# Shaping a minibinder against a bacterial DUF1579 protein

Target, a bacterial DUF1579 domain-containing protein (possibly just one domain of it): MHEETGKEHQWLQGLVGNWSFEGECIMGPDQPPSRMSGAETVRALGDRWVICESTTPMPEMGTATNLLSLGFDPAKGKFVGTFMSSAMNALWVYEGTLDAGGTVLTLDTEGPSMTGEGRARYQDIIELKPSGERGFSSRIEMPDGQWVTFMTSTYVKKA

Starting design, a minibinder of 87 residues: PKVRLKLRVKGEDYEKIKSSDKETGDELLENLAKEYVREVKKKIDIKLEDVEAAEIEFEGLDTSDDLFHKQMMYVQFLHIIKKELEK

The predicted pose of the binder on its target:
Amino acid sequence: MHEETGKEHQWLQGLVGNWSFEGECIMGPDQPPSRMSGAETVRALGDRWVICESTTPMPEMGTATNLLSLGFDPAKGKFVGTFMSSAMNALWVYEGTLDAGGTVLTLDTEGPSMTGEGRARYQDIIELKPSGERGFSSRIEMPDGQWVTFMTSTYVKKA
Amino acid sequence: PKVRLKLRVKGEDYEKIKSSDKETGDELLENLAKEYVREVKKKIDIKLEDVEAAEIEFEGLDTSDDLFHKQMMYVQFLHIIKKELEK
Repeated sequence: MHEETGKEHQWLQGLVGNWSFEGECIMGPDQPPSRMSGAETVRALGDRWVICESTTPMPEMGTATNLLSLGFDPAKGKFVGTFMSSAMNALWVYEGTLDAGGTVLTLDTEGPSMTGEGRARYQDIIELKPSGERGFSSRIEMPDGQWVTFMTSTYVKKA
Repeated sequence: PKVRLKLRVKGEDYEKIKSSDKETGDELLENLAKEYVREVKKKIDIKLEDVEAAEIEFEGLDTSDDLFHKQMMYVQFLHIIKKELEK
């Protein structure tokens, strides 16, 4: 049986390609402020999913490799996906929504609390403008309900 | 004049923050940060725009599992500093 695809599945295909990225991350007081850079290859898995594999050179520590999967589940009306990294043990699981303008995908997930034992809310945000400009950011929900961005990056498509 | 802020968190406080339930841990870190800002304000008239850097130093066990918690505690500390100095 071949299920129907729609505009959300098509939107994801716009991510397909080879990218370079540069950005910044708040790493903590015992770590240098991190400017980060790397490469990402986004491949289609049929016409419903994309698989985003990225690498970031780590001075004196080798390369971190990351894997992001994204799809859309029509029954839920939500984008769905996973993230995993060679540098982390956690599996991150997403549900997400695309804004009305069709440029910003907000992926909701949960992860370890900032403090103590428990879970905190995180969002990973993918922007893909009609111009081809692509951005990524990560934010965490503070105890007061405000969101604080701790990582941003900009992607440029390779030739 | 530019000001550099630095909160030192003793190992026993770090362990309490890390090992408590989320609500208690959040409150402990917030209270330490607020008290630090109050003590700084007793010495100088400081505004957010005067702050060149804000840092937090943790004296707990340094394992790979703790790096993410330390990162996110630092993010929370920066958020609290911003709020306290914008008042």

The site combines strands and loops of the target. Its strands supply Trp92, Tyr122, Met142, Val148 and Phe150, and its loops include Ile26 to Gln31, Ser113 to Glu117, and Pro143 and Asp144. The binder lays helix 3 across this surface, while helices 1 and 2 meet the loop around the target's Thr115 and strand 2 lies beside its Pro29.

All structures and effects on binding described here come from computer prediction, not from laboratory measurement. Each mutant carries one substitution in the binder and is compared with the best design so far, initially the starting design.

## 1. Gln71→Phe

Gln71, in binder helix 3, rests against the target's Ile26 and Met27 and hydrogen-bonds to the Ile26 backbone. What happens when an aromatic ring takes its place?

Prediction: The modelled interface deteriorates, and Gln71 stays. Phe71 keeps both neighbors and reaches the target's Phe150, but cannot form the side-chain hydrogen bond. The binder's Leu29 and Phe68 also lose touch with the target's Thr115 and Tyr122, respectively, suggesting that the rigid ring shifts how the binder sits.

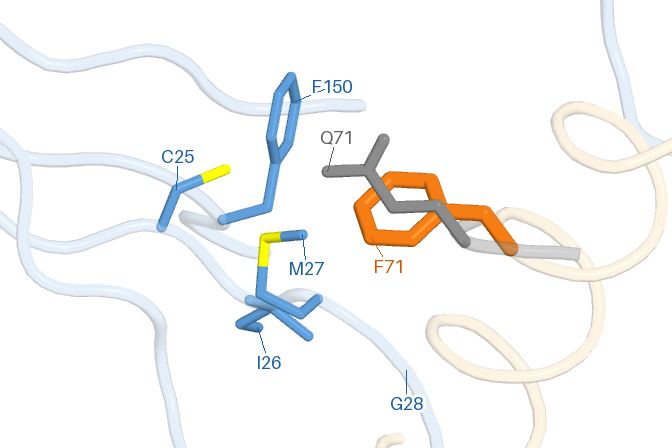
Gln71→Phe, with the old side chain in gray, the new one in orange, and target residues including Ile26, Met27 and Phe150 in blue. Dashes in these pictures mark polar contacts in a single prediction; some don't hold up in repeat predictions, and the text doesn't count them.

## 2. Gln71→Met

How does a flexible, nonpolar methionine compare with the same glutamine, which both packs and hydrogen-bonds at the target's Ile26?

Prediction: Predicted affinity increases, and this mutant becomes the best design so far. Met71 lies against the target's Ile26 and Met27 without the hydrogen bond. Elsewhere, the binder's Ile17 and Leu29 meet the target's Met114, and its His69 bonds to the Ser113 backbone, although backbone bonds to Gly116 and Glu117 are lost. Methionine may suit its greasy neighbors while bending to fit, but the gain could also come from these wider adjustments.

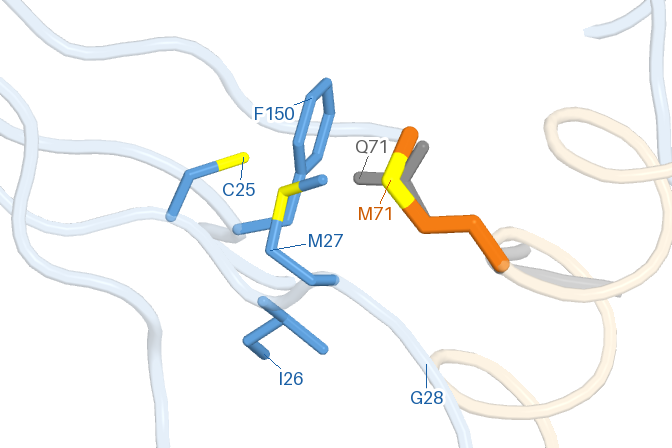
Gln71→Met beside the target's Ile26, Met27 and Phe150.

## 3. Met71→Tyr

The binder's Met71 makes nonpolar contact with the target's Ile26 and Met27. What does tyrosine, a ring bearing a hydroxyl group, do here?

Prediction: The substitution is expected to hurt, so Met71 is retained. Tyr71 adds packing against the target's Phe150 and hydrogen bonds to the backbones of Ile26 and Phe150, yet the binder's Phe68 comes away from the target's Trp92. Both aromatic substitutions thus cost Phe68 a contact, which hints that a ring at 71 is too bulky for helix 3 to settle well.

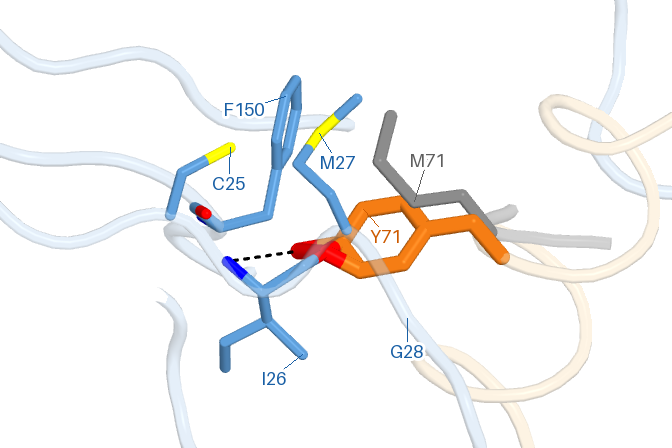
Met71→Tyr near the target's Ile26, Met27 and Phe150.

## 4. Lys22→Arg

Lys22, in binder helix 2, lies along the target's Ser113, Arg119 and Ala120. Does it matter which positively charged side chain sits here?

Prediction: Predicted binding is essentially unchanged, and Lys22 remains. Arg22 still touches Arg119 and Ala120, gives up Ser113, and hydrogen-bonds to the target backbone at Arg119 and Glu141. The new bonds may simply replace ones these groups would make with water.

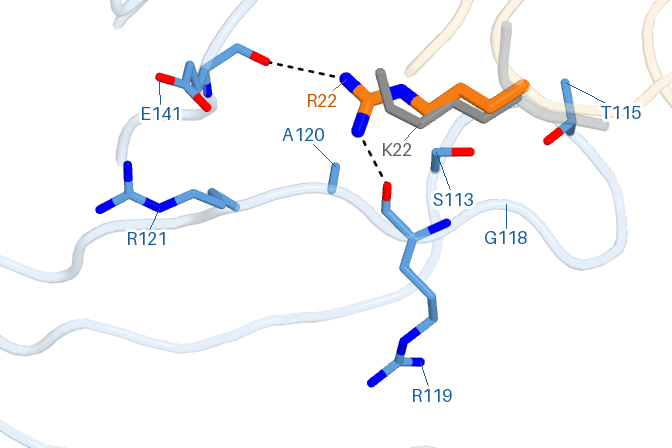
Lys22→Arg among the target's Ser113, Arg119, Ala120 and Glu141.

## 5. Phe58→Met

In the best design so far, Phe58 of binder strand 2 leans on the target's Pro29. What follows from exchanging its ring for methionine?

Prediction: The exchange is predicted to weaken binding and is dropped. Met58 has no lasting contact with the target, and the binder's Ile17 and Leu29 leave the target's Met114. Aromatic faces pack well against proline, so losing that pairing is a plausible cause, though the ring may also support the binder's own fold.

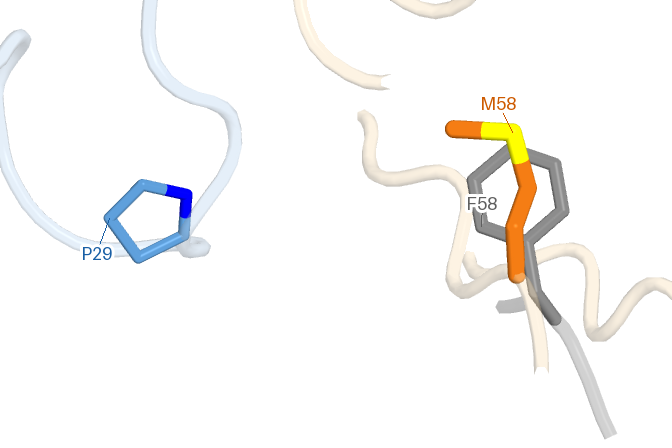
Phe58→Met next to the target's Pro29.

## 6. Glu55→Arg

Glu55, also in binder strand 2, touches the target's Asp30, placing negative charges side by side. What is the effect of reversing the binder's charge?

Prediction: Predicted affinity stays about level, so Glu55 is kept. Arg55 touches Asp30 and hydrogen-bonds to its backbone, but forms no salt bridge. Meanwhile the binder's Lys22 loses contact with the target's Ser113 and Ala120. Water may screen the charges at this loop enough that their sign matters little.

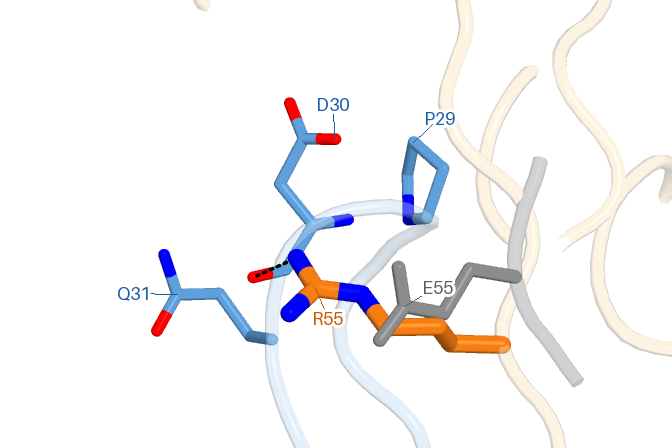
Glu55→Arg alongside the target's Pro29, Asp30 and Gln31.

## 7. Gln76→Tyr

Gln76, in binder helix 3, sits against the target's Met114, Met142 and Pro143. How does tyrosine fare in that setting?

Prediction: The modelled interface improves, making this mutant, with Met71 and Tyr76, the best design so far. Tyr76 has the same partners as the glutamine, but its broad ring probably covers the methionines and proline better than a polar amide does. The binder's Ile17 and Ser20 also regain their backbone hydrogen bonds to the target's Gly116 and Glu117, while some contacts with Met114 elsewhere are lost.

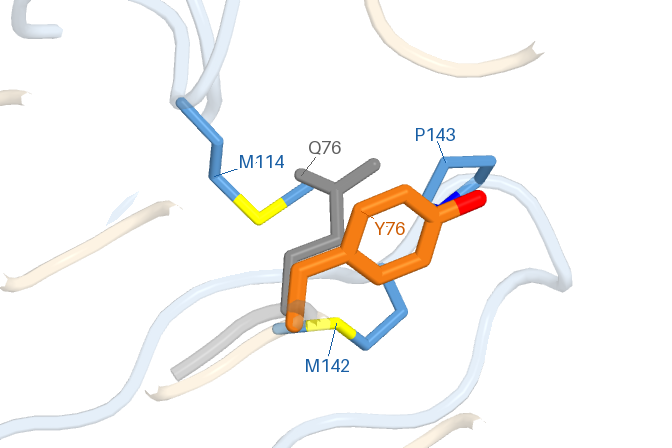
Gln76→Tyr against the target's Met114, Met142 and Pro143.

## 8. Ala53→Tyr

Ala53, in binder strand 2, makes no consistent contact with the target. What does a much larger side chain do there?

Prediction: The substitution is expected to make little difference and is not carried forward. Tyr53 does reach the target's Gln31 and Pro32. These lie at the edge of the site, where the ring may remain too exposed to contribute much.

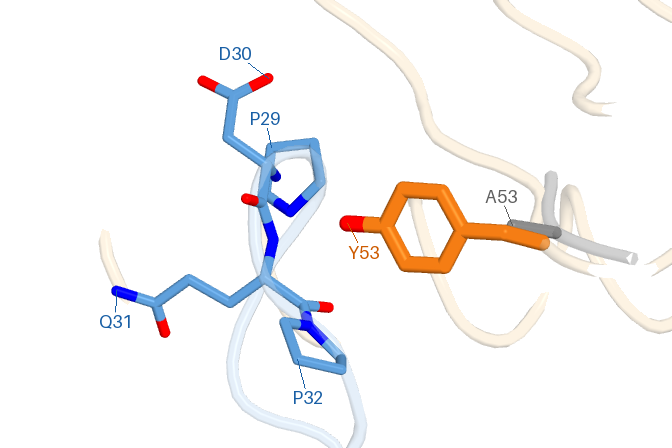
Ala53→Tyr near the target's Gln31 and Pro32.

## 9. Glu52→Ser

Glu52 sits in a binder loop and has no regular partner on the target. How does the design respond to a small, uncharged serine?

Prediction: There is no appreciable change in predicted binding, and Glu52 stays. Ser52 is likewise out of contact, so the position probably has little bearing on the interface.

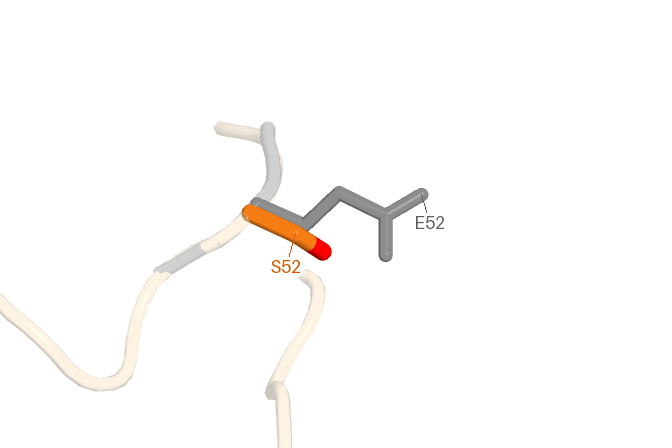
Glu52→Ser, with no target residue near enough to be drawn.

## 10. Gly25→Lys

Gly25, in binder helix 2, only grazes the target's Thr115, with Glu117 nearby. What happens when it gains a long, positively charged side chain?

Prediction: Predicted affinity decreases sharply, and the mutant is set aside. Lys25 packs against Thr115 and forms a salt bridge with Glu117. However, the backbone hydrogen bonds from the binder's Ile17 and Ser20 to the target's Gly116 and Glu117 disappear. The side chain probably occupies space the target loop needs in order to approach closely.

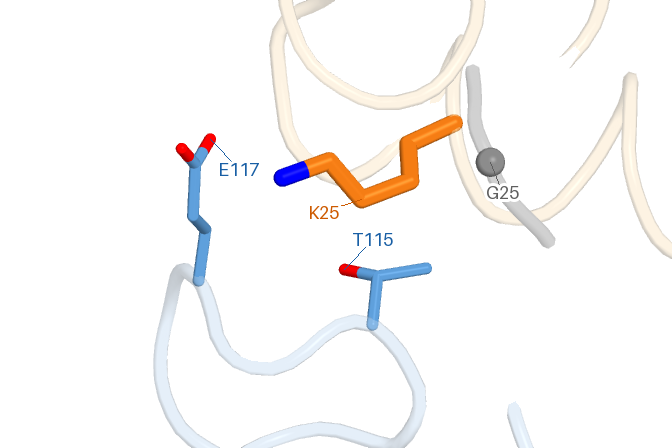
Gly25→Lys beside the target's Thr115 and Glu117.

## 11. Tyr74→Phe

Tyr74, in binder helix 3, covers the target's Ile26, Gly28 and Pro29. What does removing its hydroxyl group do?

Prediction: The modelled interface is neither clearly better nor worse, so Tyr74 is retained. Phe74 covers the same residues, suggesting that the ring does the packing and the hydroxyl adds little.

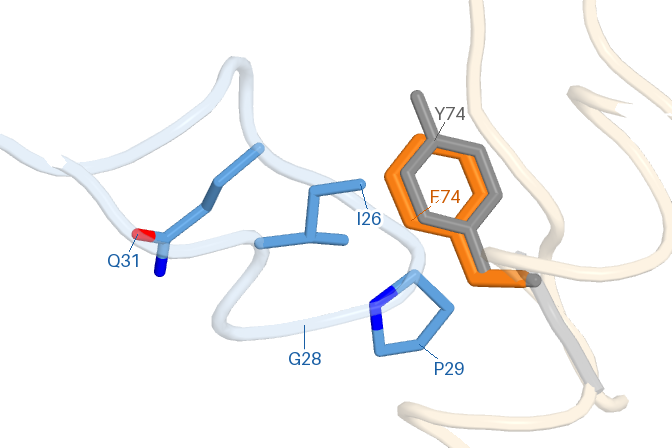
Tyr74→Phe by the target's Ile26, Gly28 and Pro29.

## 12. Ile56→Leu

Ile56, in binder strand 2, rests on the target's Pro29. How does leucine, equal in size but branched differently, compare?

Prediction: Predicted binding holds roughly steady, and Ile56 remains. Leu56 only brushes Pro29, so close packing from this position appears to be a minor part of the interface.

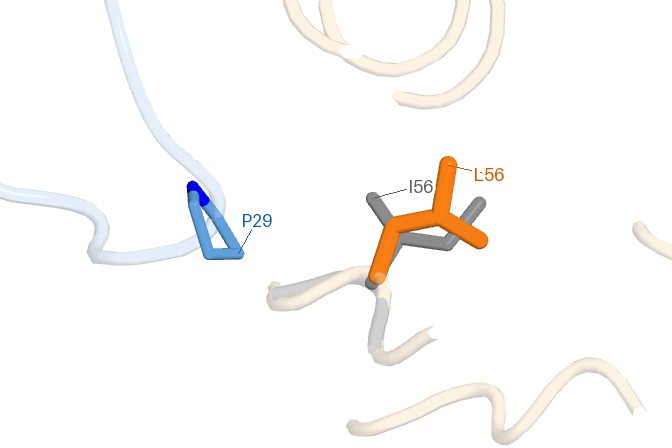
Ile56→Leu next to the target's Pro29.

## 13. Gly25→Asn

The binder's Gly25 makes only the faintest contact with the target's Thr115. How does asparagine, shorter than lysine and uncharged, behave here?

Prediction: It is predicted to weaken binding greatly, and Gly25 is kept. Asn25 packs against Thr115 and hydrogen-bonds to it, but the backbone bonds to the target's Gly116 and Glu117 are again lost, as is the bond from the binder's Lys22 to the Thr115 backbone. Since such different side chains have similar effects, lack of room is a likelier cause than charge.

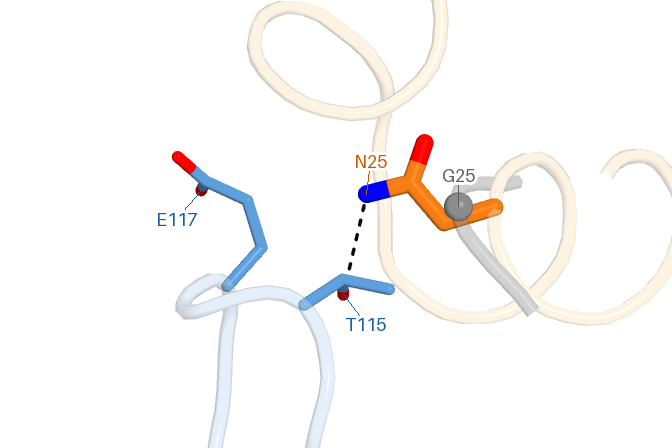
Gly25→Asn beside the target's Thr115 and Glu117.

## 14. Met71→Asn

With Tyr76 in place, the binder's Met71 touches the target's Ile26, Met27 and Phe150. What comes of a short, polar asparagine at this position?

Prediction: Predicted affinity is about the same, and Met71 stays. Asn71 gives up that packing and instead hydrogen-bonds to the backbone of the target's Gly28, which may compensate. Position 71 therefore need not be nonpolar, and avoiding a bulky ring seems the more consistent lesson. The contacts do not clearly explain why asparagine matches methionine when glutamine, in the earlier design, did not.

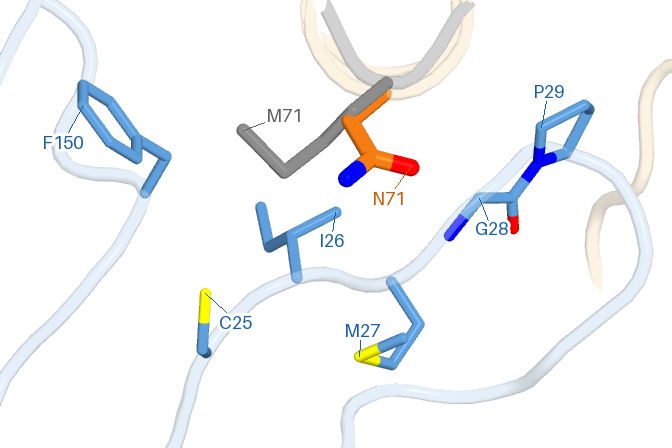
Met71→Asn near the target's Ile26, Met27, Gly28 and Phe150.

## 15. His79→Ser

His79, in binder helix 3, nestles among the target's Met142, Asp144, Gln146 and Val148 and hydrogen-bonds to Asp144. What is the result of putting serine there?

Prediction: Predicted binding is greatly reduced, so His79 is retained. Ser79 barely reaches Met142 and Val148 and makes no bond to Asp144. Histidine probably both fills this space and satisfies the acidic group, and serine is too short for either job.

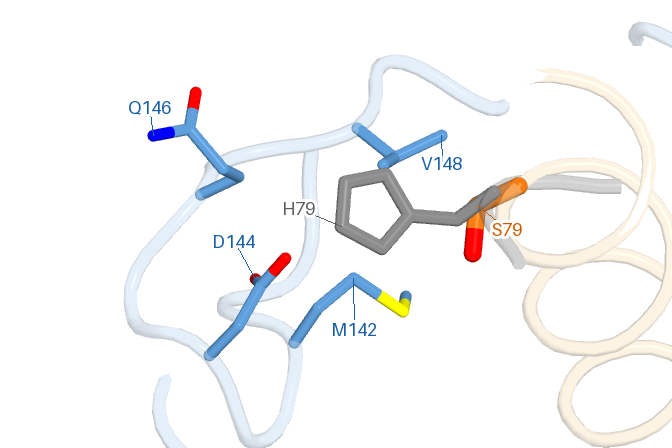
His79→Ser among the target's Met142, Asp144, Gln146 and Val148.

## The resulting design

The best design overall carries Gln71→Met and Gln76→Tyr. It is predicted to bind far better than the starting design, and its interface is modelled with confidence.

Final sequence: PKVRLKLRVKGEDYEKIKSSDKETGDELLENLAKEYVREVKKKIDIKLEDVEAAEIEFEGLDTSDDLFHKMMMYVYFLHIIKKELEK

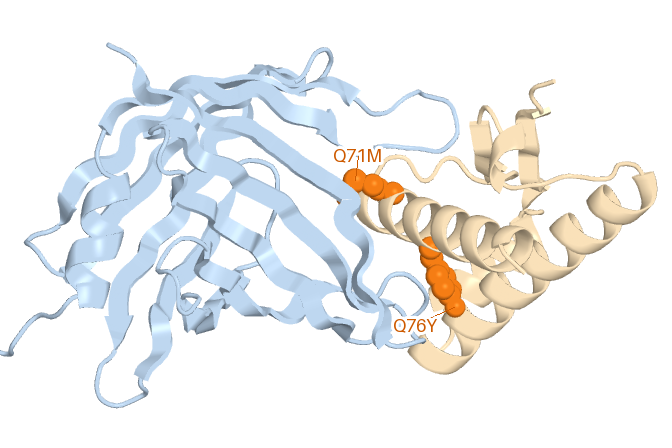
The whole final complex, with the target in pale blue, the binder in pale orange and the side chains that differ from the start as orange spheres.

## What this target wants from a binder

The predictions favor an interface carried by binder helix 3. They prefer an aromatic tyrosine to glutamine at 76, against the target's Met114, Met142 and Pro143, and a histidine at 79 that packs and bonds to Asp144. At 71 they favor methionine, or equally asparagine, over an aromatic ring. At 74, either tyrosine or phenylalanine serves. The binder's Phe68, Met72 and Val75 supply further nonpolar packing and its Lys83 pairs with the target's Asp144, though none of these was varied.

Outside that helix, the predictions favor phenylalanine over methionine at 58, and above all glycine at 25, which appears to let the target's Thr115 to Glu117 loop hydrogen-bond to the binder's backbone. The substitutions tried at binder positions 22, 52, 53, 55 and 56 make little predicted difference. The changes to avoid are adding bulk at 25, placing a ring at 71, shrinking 79 and removing the ring at 58. A new salt bridge or hydrogen bond is not expected to help if it displaces contacts the binder already has.